Scientist: The target is a DUF3310 domain-containing protein from Pseudomonadales, possibly just one domain of it, and the binder is a 65-residue minibinder.

Target: MVNHPPHYTGHPSGVECIEVAEHLPFCLGNAFEYLYLRDAKGNPLENIEKAIWYVNRHQETYPDKPALPEEAREALGMIVVHEPHPFGAAMLLIAGPQQCGSYDACMEMLKAEAERLRSGAAPRQAA

Starting binder: MSREEQLISQVEHMLNRMIEQAGDELDEEIEEEINQFLAHFVSFYMEIPLDEAEEELEEILRELQ

Structure prediction before any mutation:
């Protein structure tokens, strides 16, 4: 089996992005991945903006999401406990059950973080 | 660890990390955002509605003091 590239497996949780993202509808999976990999490739600000775009797109077209299977739900929990605000909350709102919150709340938090970065603040990293 | 003890431990870890990440920027608005996130996590973890999770979170936070 071919190992994943290092930037796909460097998360402090030890849990790979695909363990969650493959179970999400297309736009939400992309949003989750952009947040998960936000510091591993490309530009953190641009990655956050792409995640916002995908969350908004999902909400505009067909906002339902299926419940994650148990293994993916556990993977999500393991990932978010290593994430700083607002990324842990955003990931839960993207991938978690709809009773946990709204896509509007997710996008509001991510937009605030994008503005913080535009003002010159340091990126917040998983640890 | 029991499932309850695991939840409390994870909430403590996330709380401490978020406070540390906020640093000098910590204010009432950021504290509210942290509490909202933690409530979402409790709702996720316990599979209960958000309003019930807010009450559970208050109890968890008291245990952490």

Where does the binder sit?

Colleague: Mostly against target helices, on a nonpolar patch around Val80, Val81 and Leu92, flanked by Arg73 and the loop residue His85. The binder's second helix makes most of the contact. Every residue we discuss numbered above 65 is the target's; the rest are the binder's. All structures and binding outcomes here are predicted, not measured.

Scientist: Call the best design so far the template, and compare each mutant with it. How's binding affected by F41Y with E55K?

Colleague: Positively, the prediction says, so this becomes the template. In the second helix, Tyr41 keeps phenylalanine's contact with the target's Val80 and Val81 but leaves Leu92. Position 55, in the third helix, has no stable contact either way. The contacts don't explain the gain, and neither substitution can take sole credit.

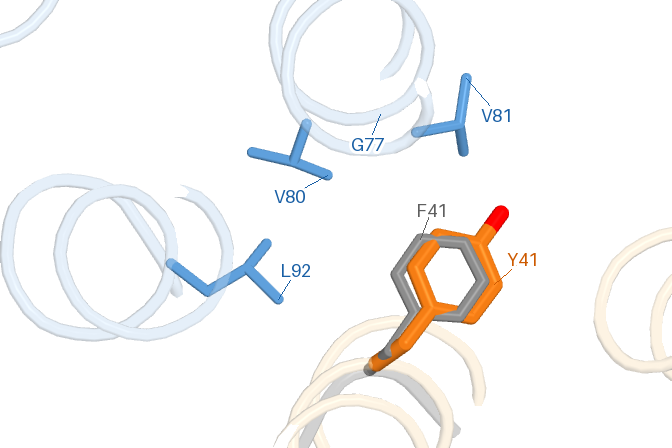
F41Y near the target's Val80, Val81 and Leu92, with the old side chain gray, the new one orange and target residues blue. The close-ups each come from a single predicted structure, whose polar contacts are dashed; the text follows the consensus of the predictions, so the two can differ.

Scientist: In the model, does R17Y with E33Y tighten or loosen the complex?

Colleague: It loosens it greatly, leaving no reliable placement for the binder. Arg17, in the first helix, only grazes Val81. Glu33, in the second, rests against His85 and forms a salt bridge with the target's Arg124. Tyrosine can't supply that negative charge, a plausible cause.

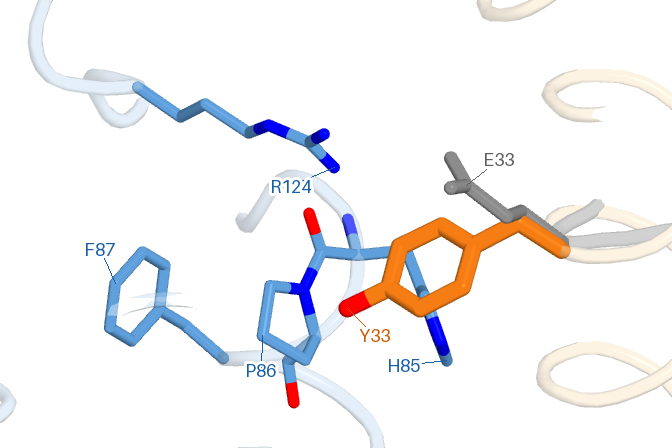
E33Y, overlaid on the template's pose, near the target's His85 and Arg124.

Scientist: Can I order E33R with F37Y without worrying about losing binding?

Colleague: No, predicted binding drops sharply, with no trustworthy pose. Arg33 would bring a positive charge toward Arg124, and Tyr37 adds a hydroxyl where the second helix's Phe37 lies against the target's Gly88. Either could hurt.

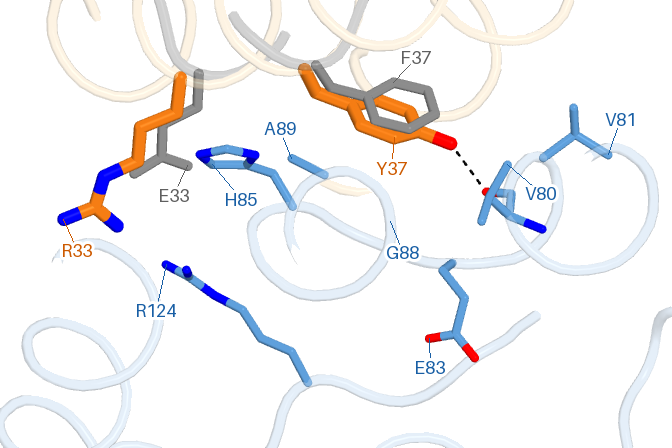
F37Y and E33R near the target's His85, Gly88 and Arg124.

Scientist: What does F37Y with P49G do to binding?

Colleague: It weakens it in the model. Tyr37 still covers Gly88 and adds Ala89, while glycine gives up the loop proline's light touch on Gln99. Binder His40 gains a hydrogen bond to the backbone of Cys100, but Glu33 loses its salt bridge. A shifted helix or a floppier loop might be responsible.

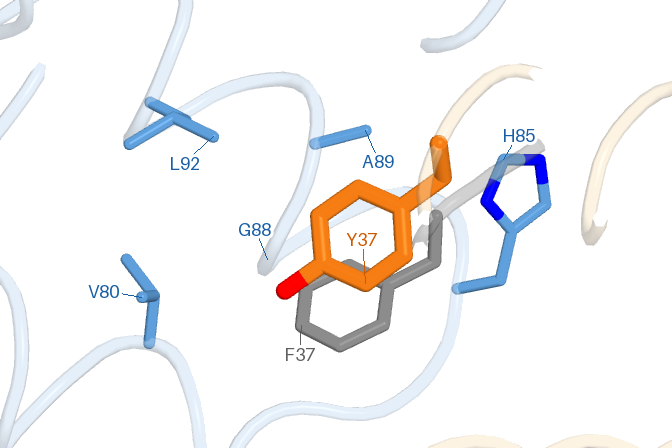
F37Y near the target's Gly88, Ala89 and Leu92.

Scientist: Is the modelled complex tighter or looser with E33Y and F44E?

Colleague: Much looser, with no dependable pose. Phe44, in the second helix, nestles among the target's Arg73, Leu76, Gly77 and Leu92. Burying a carboxylate in that largely nonpolar spot is probably costly, but Glu33's charge goes too, so the blame can't be divided.

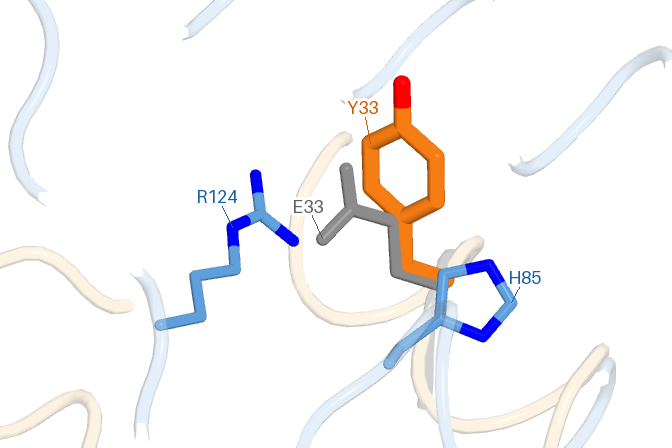
E33Y, overlaid on the template's pose, beside the target's His85 and Arg124.

Scientist: Could I order Q21W with I48E and expect to keep binding?

Colleague: No, expect a large loss. In the first helix, Gln21 brushes Ala127, whereas tryptophan lies against Arg124. In the loop, position 48 trades a faint contact with Cys100 for one with Gln99. Contacts even appear elsewhere, including a hydrogen bond from binder Arg17 to Ala127's backbone, so they don't explain the drop.

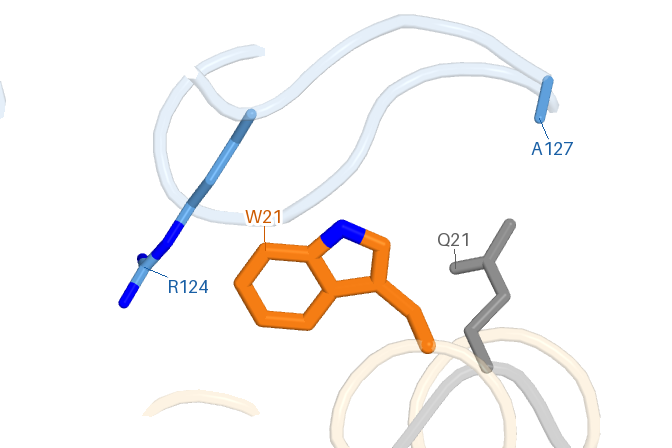
Q21W near the target's Arg124 and Ala127.

Scientist: How's binding affected by E33W alone?

Colleague: Very negatively; the prediction can't settle on a pose. So changing Glu33 is enough to disrupt the complex. Tryptophan can't form the salt bridge with Arg124, and its bulk may fit poorly beside His85.

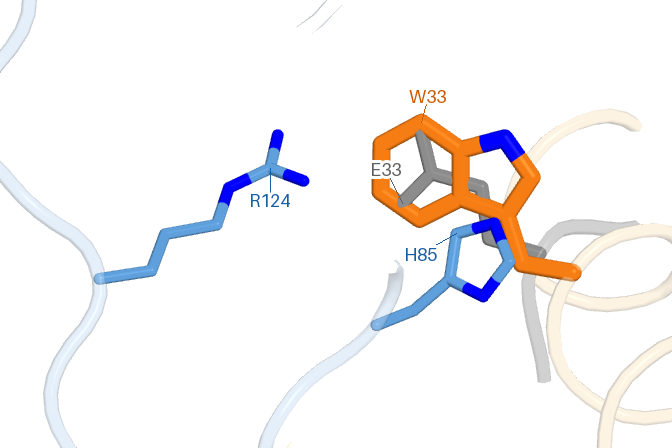
E33W beside the target's His85 and Arg124.

Scientist: Does E33A tighten or loosen the computed complex?

Colleague: It loosens it, though less than tryptophan does. Alanine still touches His85, but the salt bridge is gone. Elsewhere contacts reshuffle, with binder His40 leaving Ala89 and bonding to Cys100's backbone. I infer that the charge matters and that bulk adds a further penalty.

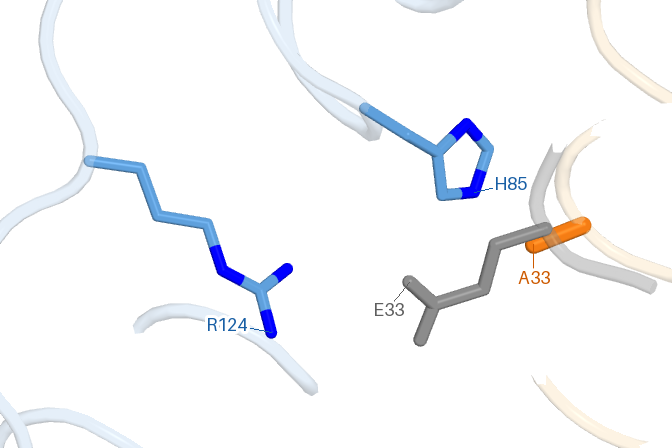
E33A beside the target's His85 and Arg124.

Scientist: Can I order M14L without risking binding?

Colleague: Yes, predicted binding improves greatly, and this is the new template. Both side chains reach from the first helix to the target's Val81, and binder Gln36 now settles against His85. Branched, less flexible leucine may fit the valine more snugly than methionine does.

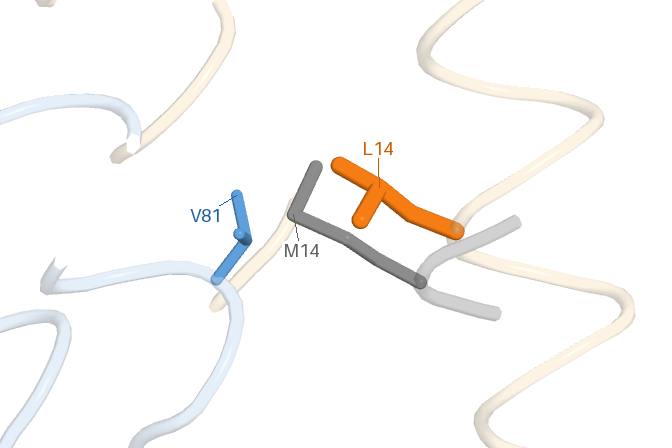
M14L beside the target's Val81.

Scientist: How does binding respond to Q36R?

Colleague: Very poorly, in the prediction. Gln36, in the second helix, lies against His85 and hydrogen-bonds to it; arginine finds no lasting partner. Glu33's salt bridge also disappears, despite some new packing elsewhere. A shorter, neutral amide seems better suited to this histidine than a long, positive side chain.

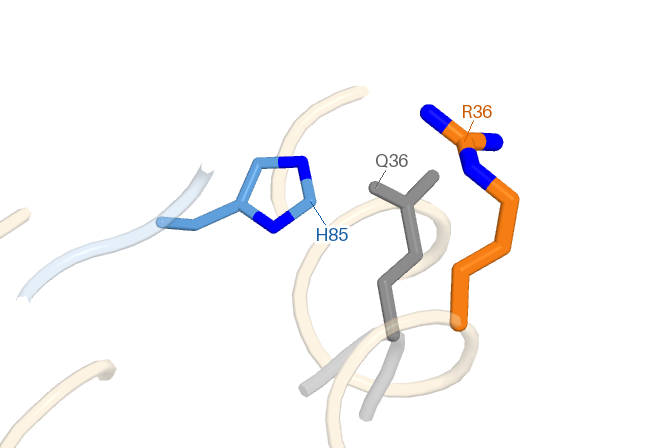
Q36R near the target's His85.

Scientist: In the model, does E33R with F37M tighten or loosen things?

Colleague: It loosens them considerably. Arg33 stays against His85 and hydrogen-bonds to its backbone, but faces Arg124 with a like charge. Met37 keeps Gly88 and adds Ala89, yet loses the contact Phe37 makes with Val80 and Val81 in this template. Repulsion and poorer nonpolar coverage could both contribute.

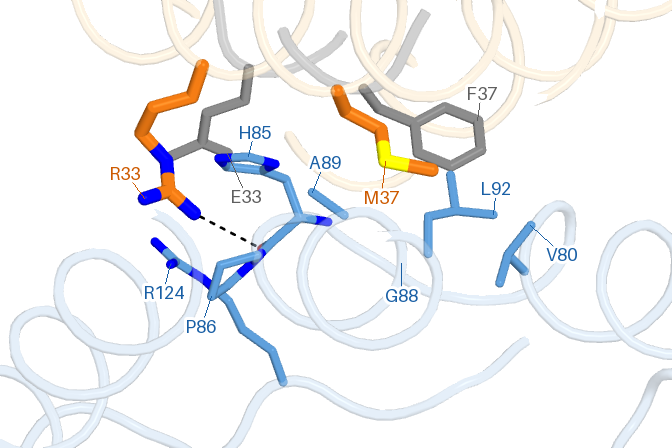
F37M and E33R near the target's Val80, His85, Gly88 and Arg124.

Scientist: Is F37N with Y45D safe to order, as far as binding goes?

Colleague: No, binding likely falls steeply. Asn37 abandons Val80, Val81 and Gly88 for His85, and binder Gln36 loses its packing there. Position 45, also in the second helix, keeps its backbone hydrogen bond to Arg73. Small, polar asparagine probably covers the valines poorly, though Asp45 may share the blame.

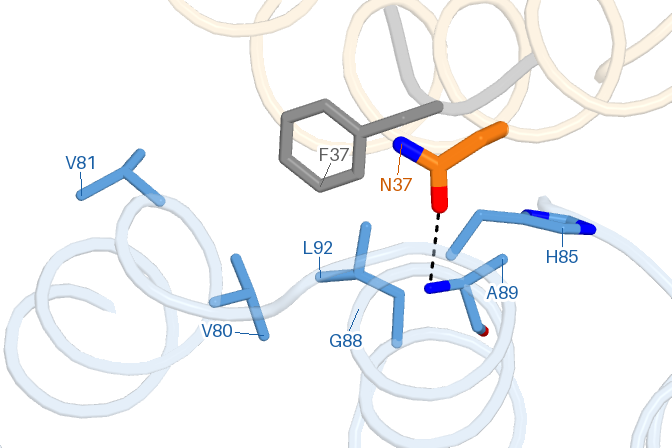
F37N near the target's Val80, Val81, His85 and Gly88.

Scientist: How's binding affected by S43N with F44Y?

Colleague: It's predicted to be far weaker, and the binder has no convincing pose. Ser43, in the second helix, sits against the target's Cys100, where asparagine may be too large. Tyrosine's hydroxyl may not suit Phe44's niche by Leu76 and Leu92. This mutant can't separate those possibilities.

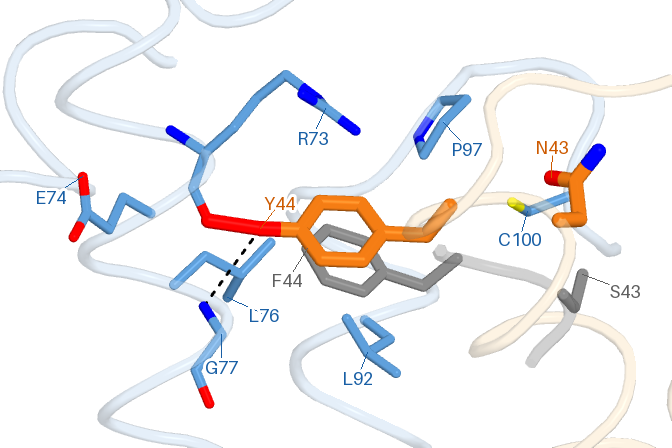
F44Y and S43N near the target's Arg73, Leu76, Leu92 and Cys100.

Scientist: Do E33F and Q36K together tighten or loosen the modelled complex?

Colleague: They loosen it severely, again without a credible pose. Phenylalanine can't pair with Arg124, and lysine replaces the amide that bonds to His85. That agrees with the single substitutions at both positions.

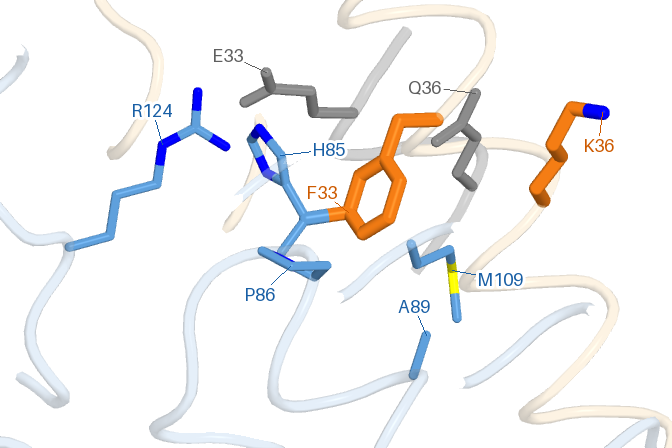
E33F and Q36K near the target's His85 and Arg124.

Scientist: Can I order E47Y without worrying about binding?

Colleague: No, the predicted loss is large. Glu47, in the loop after the second helix, touches Arg73 and Pro97, forms a salt bridge with Arg73, and hydrogen-bonds to Gln99 through its backbone. Tyrosine keeps everything but the salt bridge, which points to the charge as what counts.

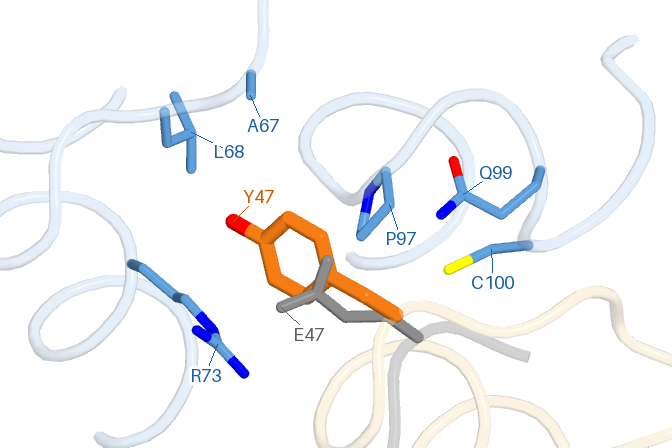
E47Y near the target's Arg73, Pro97 and Gln99.

Scientist: How's binding affected by R3K?

Colleague: It isn't, really, in the prediction, so the template stays. Arg3, in the first helix, is near the like-charged Arg73 of the target, while lysine makes no persistent contact. Perhaps that repulsion is minor, though lysine is positive too.

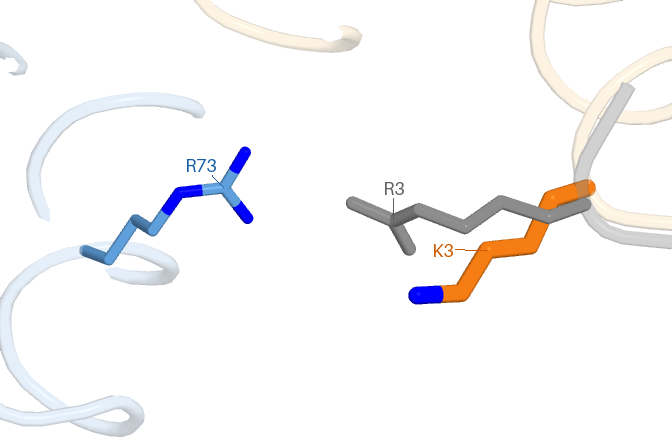
R3K near the target's Arg73.

Scientist: Does the model tighten or loosen the complex with E47L?

Colleague: It loosens it greatly. Leucine still touches Arg73 but loses the salt bridge, the Pro97 contact and the bond to Gln99. Binder Phe44 also loses its backbone bond to Arg73, and Phe37 slips off Val80. As with tyrosine, nonpolar contact apparently can't replace the acid.

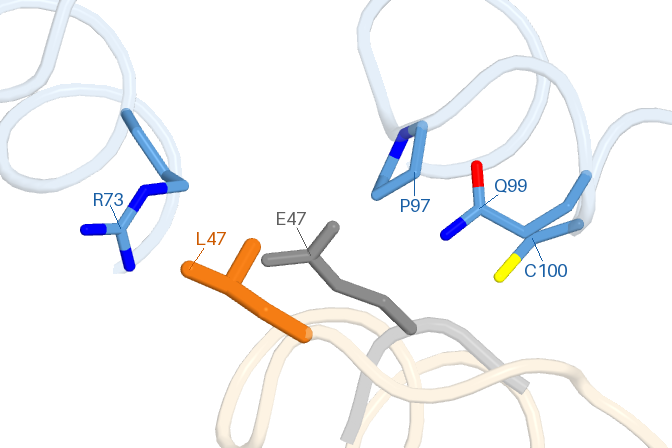
E47L near the target's Arg73, Pro97 and Gln99.

Scientist: Could I order L14I with Q21R and keep binding?

Colleague: Yes, predicted binding improves, and both carry forward. Ile14 keeps leucine's contact with Val81. Where Gln21 only skims the target's Ala127, the longer arginine hydrogen-bonds to its backbone. That bond may explain the gain, but isoleucine's fit could contribute too.

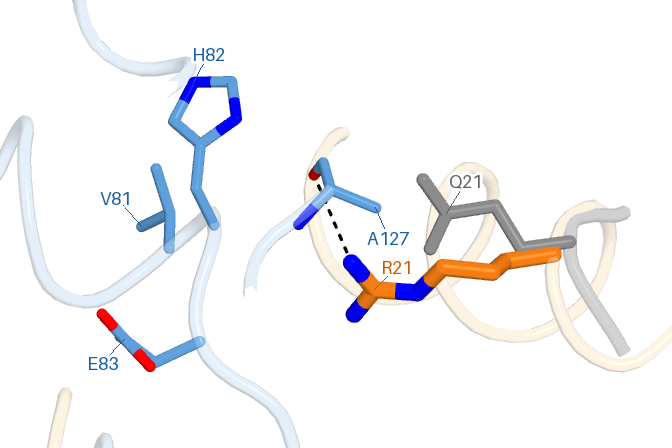
Q21R near the target's Val81, His82 and Ala127.

Scientist: Which design is best overall?

Colleague: That one, carrying M14I, Q21R, F41Y and E55K relative to the start. It is predicted to bind far better, with a confidently modelled interface.

Final binder: MSREEQLISQVEHILNRMIERAGDELDEEIEEEINQFLAHYVSFYMEIPLDEAEKELEEILRELQ

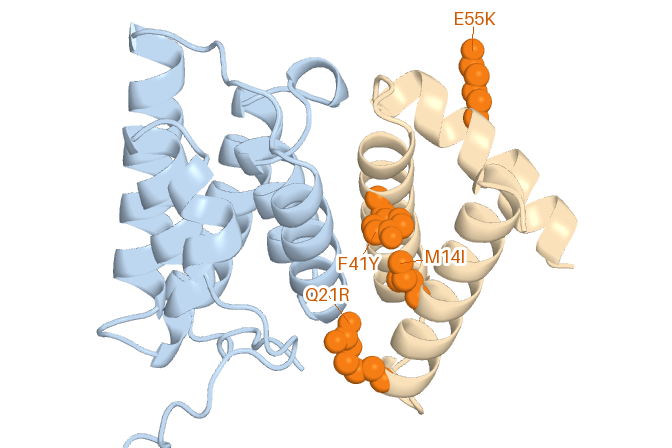
The final complex, with the target pale blue, the binder pale orange and side chains that differ from the start as orange spheres.

Scientist: So what does this target want from a binder?

Colleague: The predictions favor a nonpolar center with an acid at each end. Binder Glu33 pairs with the target's Arg124, and Glu47 with Arg73; every replacement tried for either does worse. Between them, the favored design has leucine or isoleucine at 14 against Val81, with Tyr41 alongside, Phe37 over Val80, Val81 and Gly88, and Phe44 by Leu76 and Leu92. The evidence for those aromatics comes only from paired substitutions.

Around the edge, the predictions favor Gln36 for hydrogen bonding to His85, and the best design has Ser43 against Cys100, with Arg17 and Arg21 reaching Ala127's backbone. They argue against bulky or positive residues at 33, positive ones at 36, nonpolar ones at 47 and, less certainly, polar replacements for Phe37 and Phe44. Extra contacts alone don't promise stronger predicted binding, especially when a salt bridge is lost in exchange.